Student: How does a nanobody grip a largely helical surface where exposed hydrophobic side chains sit among charged and polar ones? The target is a DUF3303 domain-containing protein from Actinomycetota.

Target sequence: MADSVLLFGWGVPIPGRETKALQVFGEAVEYFARLERDGRIEGMEPMLLEEHGGDLGGFFLIRGDHDGLAGLRGDDEFQRMVARAGLVVSNVGVVAGMTGERLQRLMAMWQEQVAELAEPAAMTAHA

Starting nanobody, numbered sequentially along the chain: QVQLQESGGGLVQAGGSLRLSCAASGRTEDIFAMAWFRQTPGKEREFVAAIILVRDLTLYADSVKGRLTISRGNAKNTVSLQMNVLKPDDTAVYYCAALAKGDSFSDIYWGQGTQVTVSS

Tutor: It has to cover the greasy patches while giving any polar groups it buries a partner. Here the binder's CDR2 and framework lie against target L22, F25 and V29, its CDR1 covers target G26, and its CDR3 reaches target Q23, E27 and R84. Every structure and binding effect we discuss is computed, not measured. Each substitution is made on the incumbent, the best design so far, and compared with it.

Student: Does S104Y, in CDR3, make this a weaker binder?

Tutor: Not weaker, just about equivalent in the prediction. The backbone of binder S104 hydrogen-bonds to target R84, whereas tyrosine finds no lasting contact. That bond seems dispensable, and the ring adds nothing evident. The starting design remains the incumbent.

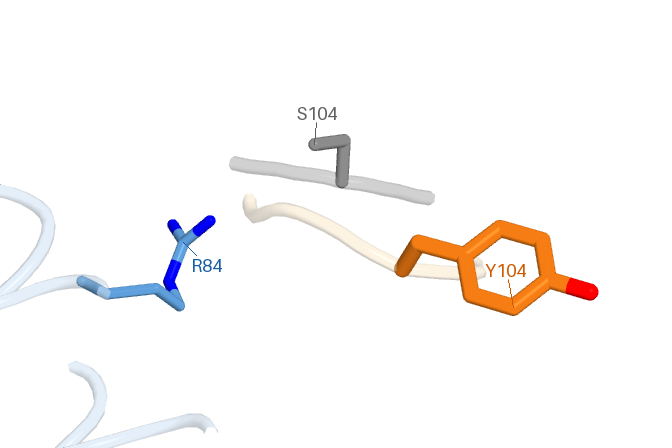
S104Y near target R84, with the old side chain in gray, the new one in orange and target residues in blue. In every panel, a dashed line is a polar contact in that particular model; some don't hold up in repeat predictions, and the text doesn't count them.

Student: How would you classify I108E, also in CDR3: enhancing, neutral or detrimental?

Tutor: Detrimental, as modelled. Binder I108 only grazes target T19 and Q23, yet with glutamate the complex can't be placed reliably. Even a light contact may be a costly place for a charge, which prefers to stay in water.

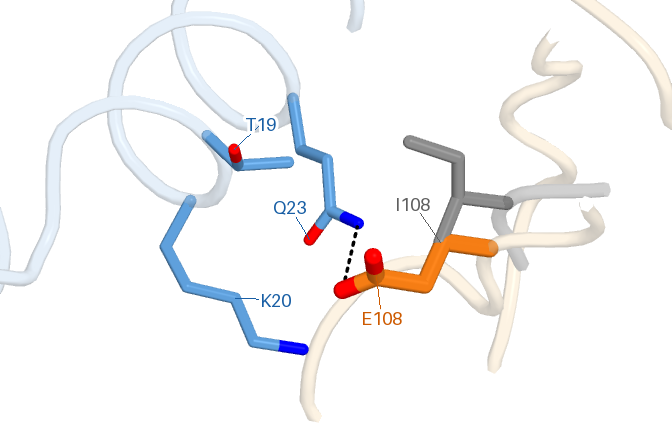
I108E with target T19, K20 and Q23.

Student: Is L57V, in CDR2, an improvement over the incumbent?

Tutor: No, it's a predicted step backward. Binder L57 rests against target F25, V29 and P46, a hydrophobic patch spanning helix and strand. The valine design has no dependable binding geometry, perhaps because the shorter side chain can't reach across that patch.

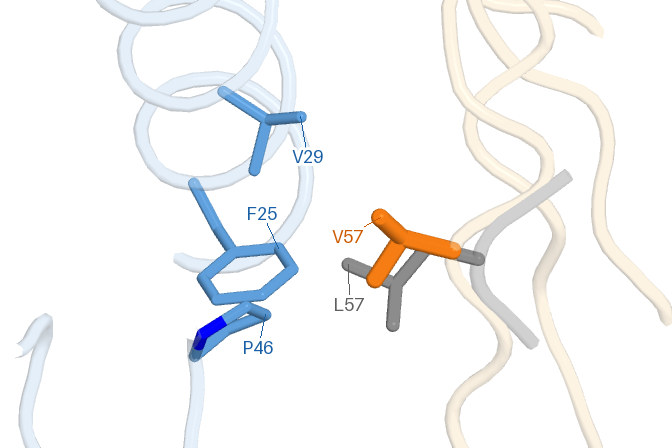
L57V with target F25, V29 and P46.

Student: Is S104G an upgrade or a downgrade?

Tutor: A predicted upgrade. Serine's backbone bond to target R84 goes, and glycine makes no persistent contact in this model, so the contacts don't explain the gain. Glycine might let the loop settle more comfortably, but that is conjecture. S104G is carried forward in the new incumbent.

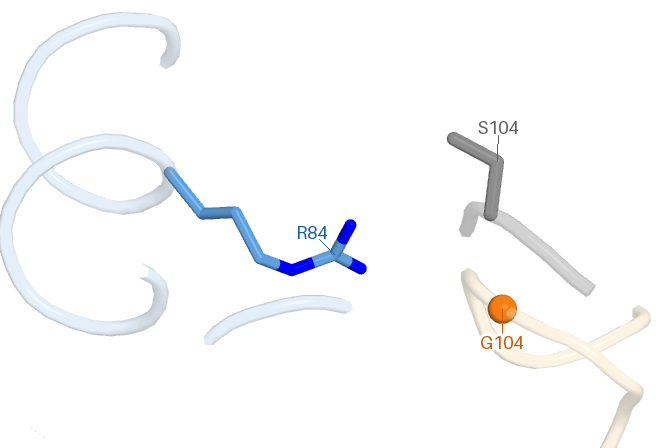
S104G beside target R84.

Student: On this new background, does I108E reduce binding?

Tutor: Yes, predicted binding falls sharply. Binder I108 now sits against target Q23, and glutamate again leaves the docking uncertain. I infer that a nonpolar surface suits the hydrocarbon part of that glutamine better than a carboxylate does.

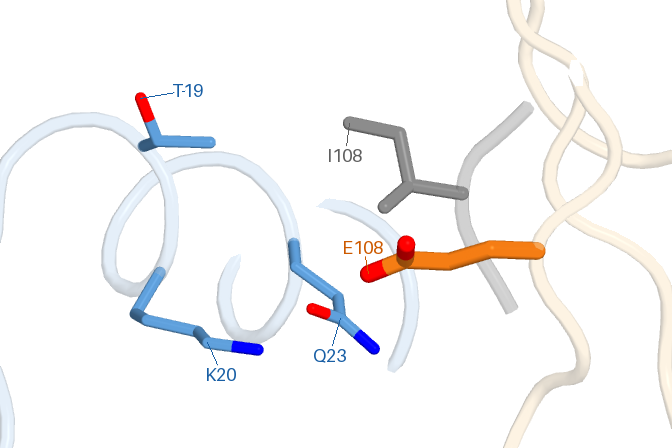
I108E with target T19, K20 and Q23.

Student: Might S106T, in CDR3, weaken the binder?

Tutor: Yes, it is expected to be much weaker. Binder S106 nestles against target E27, hydrogen-bonding to it through side chain and backbone, and its backbone also bonds to target Q23. Threonine keeps the hydroxyl, yet no trustworthy arrangement emerges. Its extra methyl probably crowds a tight polar network.

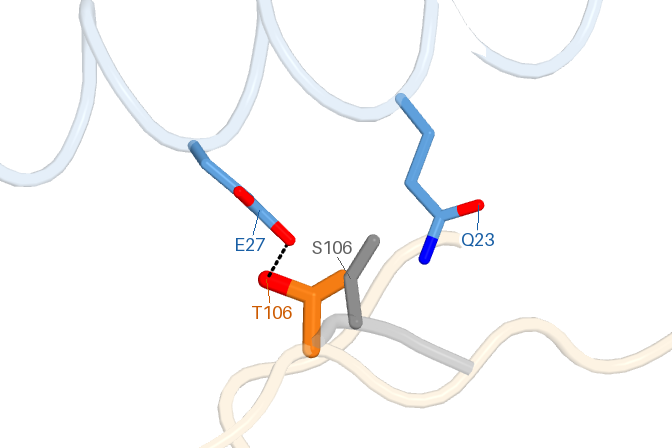
S106T with target Q23 and E27.

Student: Is L57F enhancing, neutral or detrimental?

Tutor: Detrimental in the prediction. Phenylalanine touches target F25 and P46, just as leucine does in the incumbent, but nearby binder R55 loses a salt bridge to target E45. The larger ring may shift the loop without gaining a new partner.

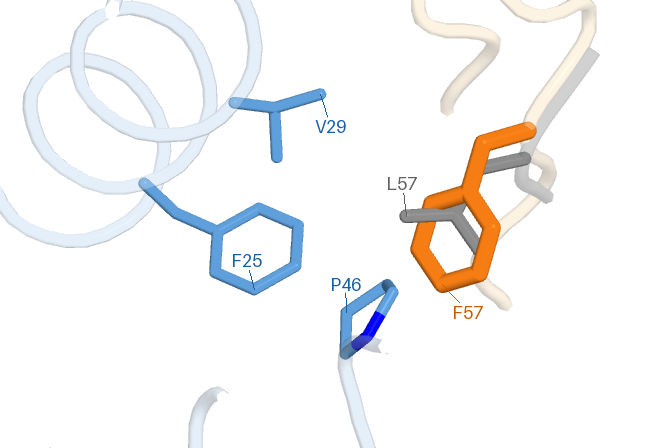
L57F with target F25, V29 and P46.

Student: Does F32Q, in CDR1, improve on the incumbent?

Tutor: No, it's a large predicted step backward. Binder F32 lies over target G26 and E27, and with glutamine the model can't settle on a binding mode. A glycine leaves a flat, open spot on a helix, which a ring plausibly covers better than a flexible polar chain.

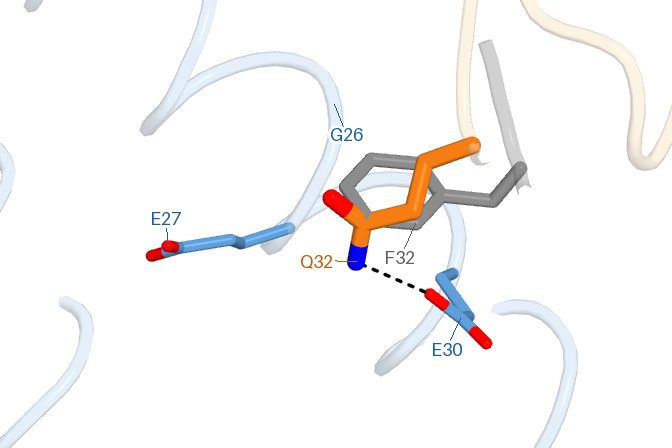
F32Q with target G26, E27 and E30.

Student: And F32L, upgrade or downgrade?

Tutor: A severe downgrade, as computed. Leucine is hydrophobic too, but it yields no reliable complex to replace the ring's contact with target G26 and E27. Greasiness alone seems insufficient, which points to the breadth and flatness of phenylalanine.

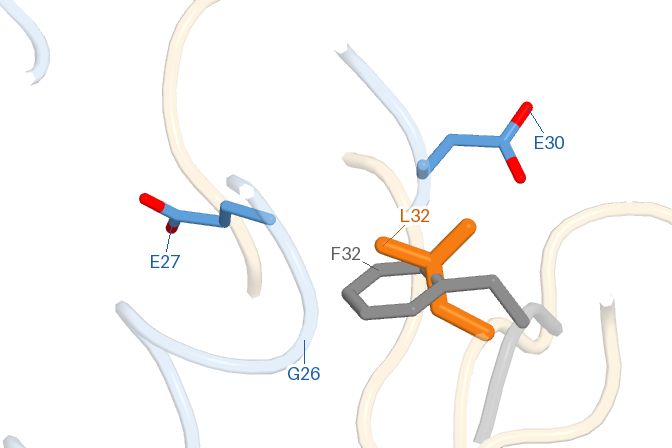
F32L with target G26, E27 and E30.

Student: Does L57A reduce binding?

Tutor: Yes, the predicted reduction is large. A lone methyl replaces the side chain that meets target F25 and P46, and the binder's placement becomes uncertain. With valine and phenylalanine also worse, this position appears to need leucine's particular reach and shape.

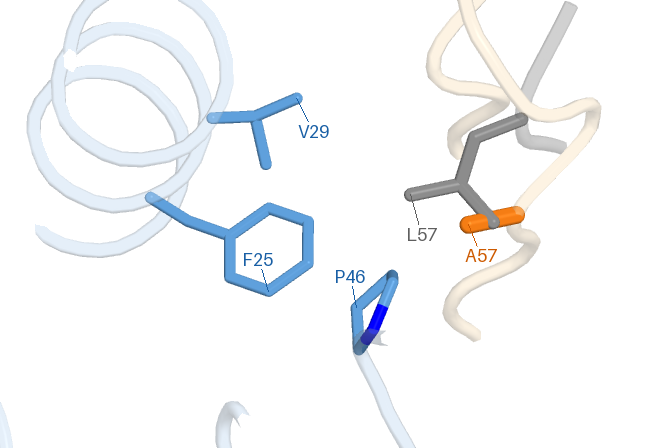
L57A with target F25, V29 and P46.

Student: Would R55S, in CDR2, give a weaker binder?

Tutor: Yes, far weaker by prediction. Binder R55 hydrogen-bonds to the backbone of target M44 and forms a salt bridge with target E45. Serine has neither the length nor the charge to do both, which probably explains why the design has no well-defined docked position.

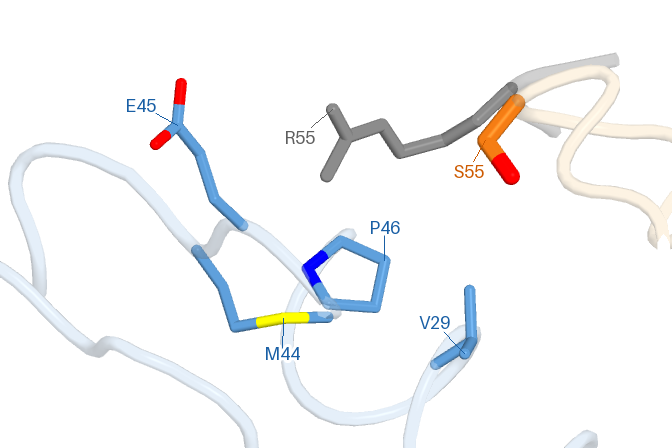
R55S with target V29, M44, E45 and P46.

Student: How do you classify its neighbour, V54D?

Tutor: Strongly detrimental, as modelled. Binder V54 makes a small hydrophobic contact with target A33, while the aspartate design finds no convincing fit. A carboxylate is a poor partner for alanine's methyl, and target E30 nearby may repel it, despite the positive target R37 in the vicinity.

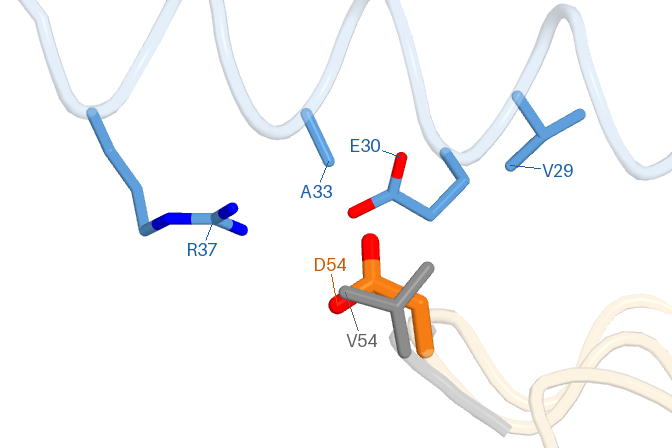
V54D with target V29, E30, A33 and R37.

Student: Is I108N an improvement?

Tutor: No, it's predicted to be a long step backward. Isoleucine leans on target Q23, and with asparagine the complex is again unresolved. Since a neutral amide fares badly too, charge can't be the whole trouble with glutamate. Losing hydrophobic bulk fits both substitutions.

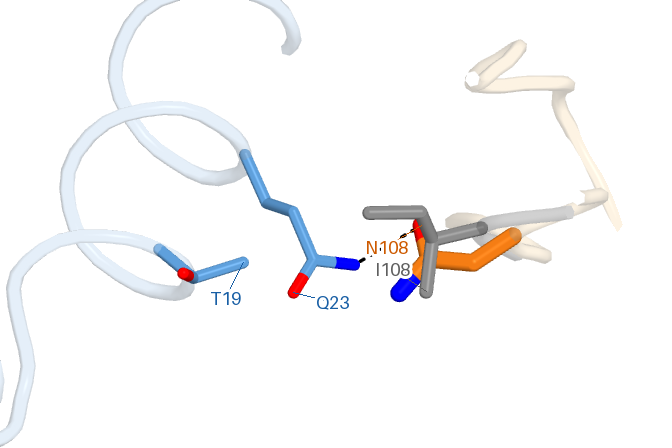
I108N with target T19 and Q23.

Student: Is L99F, in CDR3, an upgrade or a downgrade?

Tutor: An upgrade, in the prediction. Both side chains touch target L22 and Q23, though the ring may fill the space better. Elsewhere, binder F37 loses contact with target L22, and binder D62 no longer sits close to the like-charged target E51, which could ease repulsion. The contacts don't single out a cause. L99F joins S104G in the incumbent.

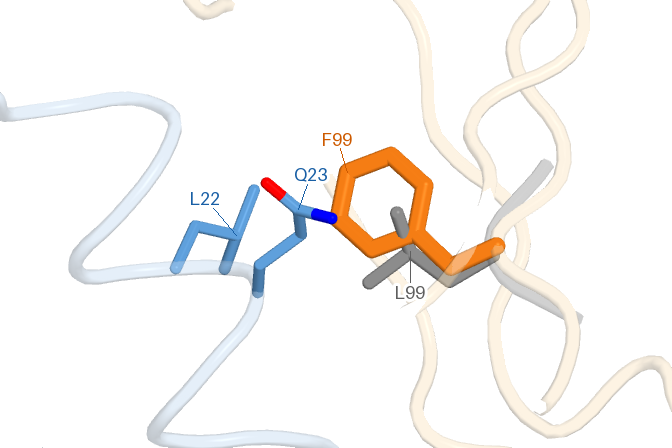
L99F with target L22 and Q23.

Student: Does A33M, in the binder's CDR1, reduce binding?

Tutor: No, it greatly increases predicted binding. The binder's alanine has no consistent contact, whereas methionine reaches target L22 and G26. Binder I52 also gains contact with target F25, while binder F99 gives up target L22. The long, flexible, nonpolar chain seems to fill a vacancy against the helix. The incumbent now carries A33M as well.

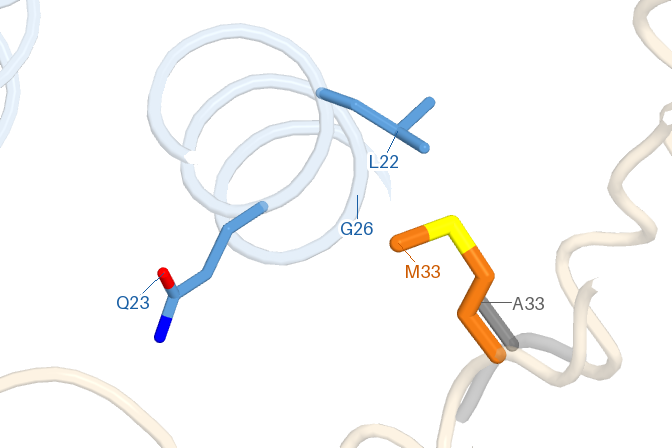
Binder A33M with target L22, Q23 and G26.

Student: Does F32H make it a weaker binder?

Tutor: Yes, weaker as computed. Histidine keeps phenylalanine's contacts with target G26, E27 and now E30. However, binder K101 loses its contact and salt bridge with target E30, and binder S106 loses a hydrogen bond to target Q23. A flat ring apparently preserves the docking, unlike glutamine or leucine, but this smaller, more polar one may support its neighbours less well.

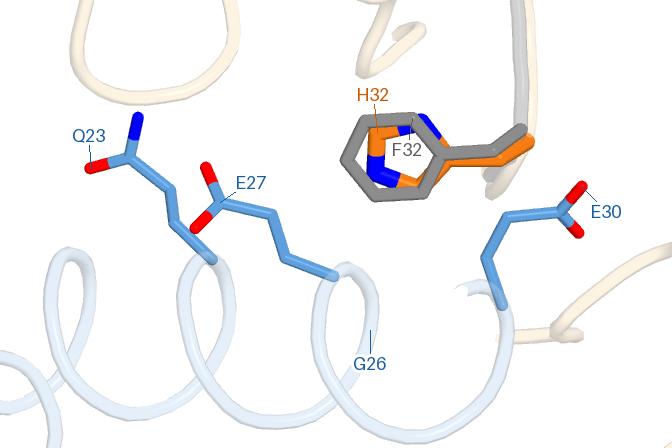
F32H with target Q23, G26, E27 and E30.

Student: Is G104N enhancing, neutral or detrimental?

Tutor: Neutral, by prediction. In the current incumbent, the backbone of binder G104 does bond to target R84, while asparagine holds no regular contact. Binder F105 gains a contact with target E27, and binder S106 loses its backbone bond to that residue. These shifts may offset each other, and the tie suggests glycine isn't essential. The incumbent keeps G104.

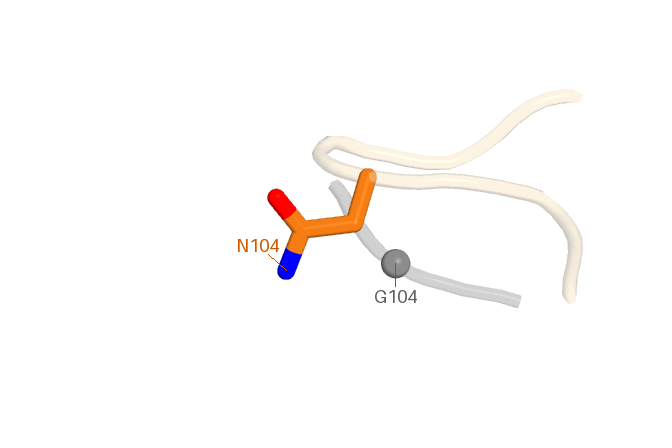
G104N, with no target residue close enough to be drawn.

Student: Is I52E, in CDR2, an improvement over the incumbent?

Tutor: No, it's a major predicted step backward. Binder I52 fits against target F25, G26 and V29, and glutamate retains only V29. Besides shedding contacts, it probably pays to bring a charge onto a nonpolar stretch of helix.

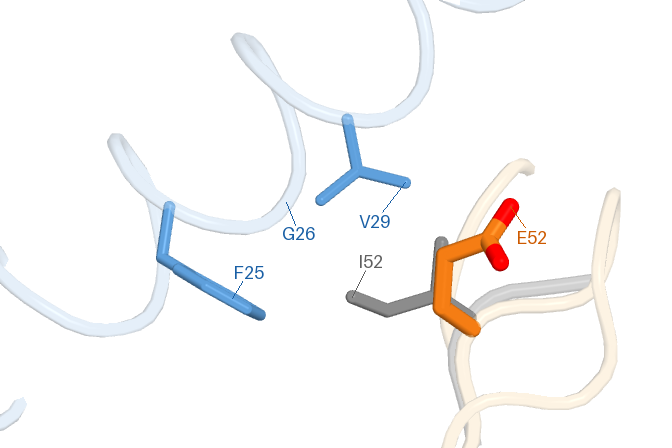
I52E with target F25, G26 and V29.

Student: Which design comes out best overall?

Tutor: The one combining A33M, L99F and S104G. It is predicted to bind far better than the start, with a confidently modelled interface, though whether it really binds is unknown.

Final sequence: QVQLQESGGGLVQAGGSLRLSCAASGRTEDIFMMAWFRQTPGKEREFVAAIILVRDLTLYADSVKGRLTISRGNAKNTVSLQMNVLKPDDTAVYYCAAFAKGDGFSDIYWGQGTQVTVSS

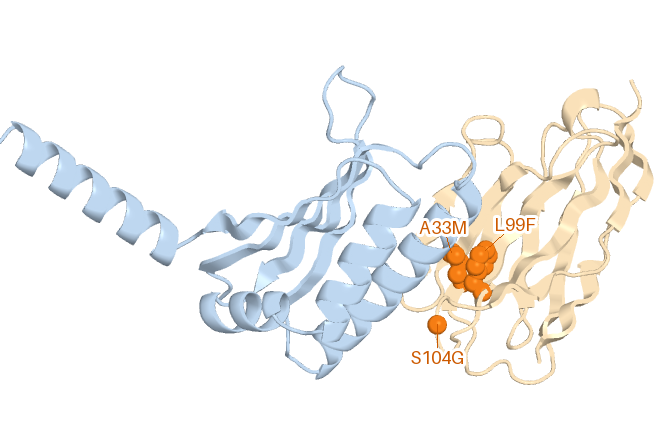
The final complex, with the target in pale blue, the binder in pale orange and side chains that differ from the start as orange spheres.

Student: So what does this target want from a binder?

Tutor: The predictions favor close nonpolar cover over target L22, F25, G26 and V29. In the binder, that means a broad aromatic ring at 32, a long hydrophobic chain such as methionine at 33, isoleucine at 52 and leucine at 57. Binder V54 extends the cover to target A33, while F99 and I108 lie against target Q23. Binder F37, F47, L59 and F105 also make contacts, but their alternatives are untested.

Around that cover, they favor well-placed polar groups. Binder S106 offers a small hydroxyl to target Q23 and E27. Binder R55 reaches the backbone of target M44 and an acidic partner, target E36 in the final model, and binder K101 pairs with target E30. Binder position 104 is comparatively forgiving, with glycine preferred to serine.

They disfavor acids at binder positions 52, 54 and 108, asparagine at 108, a short side chain at 55 and branching at 106. Even conservative substitutions at 32 and 57 cost predicted binding, so shape appears to matter as well as hydrophobicity.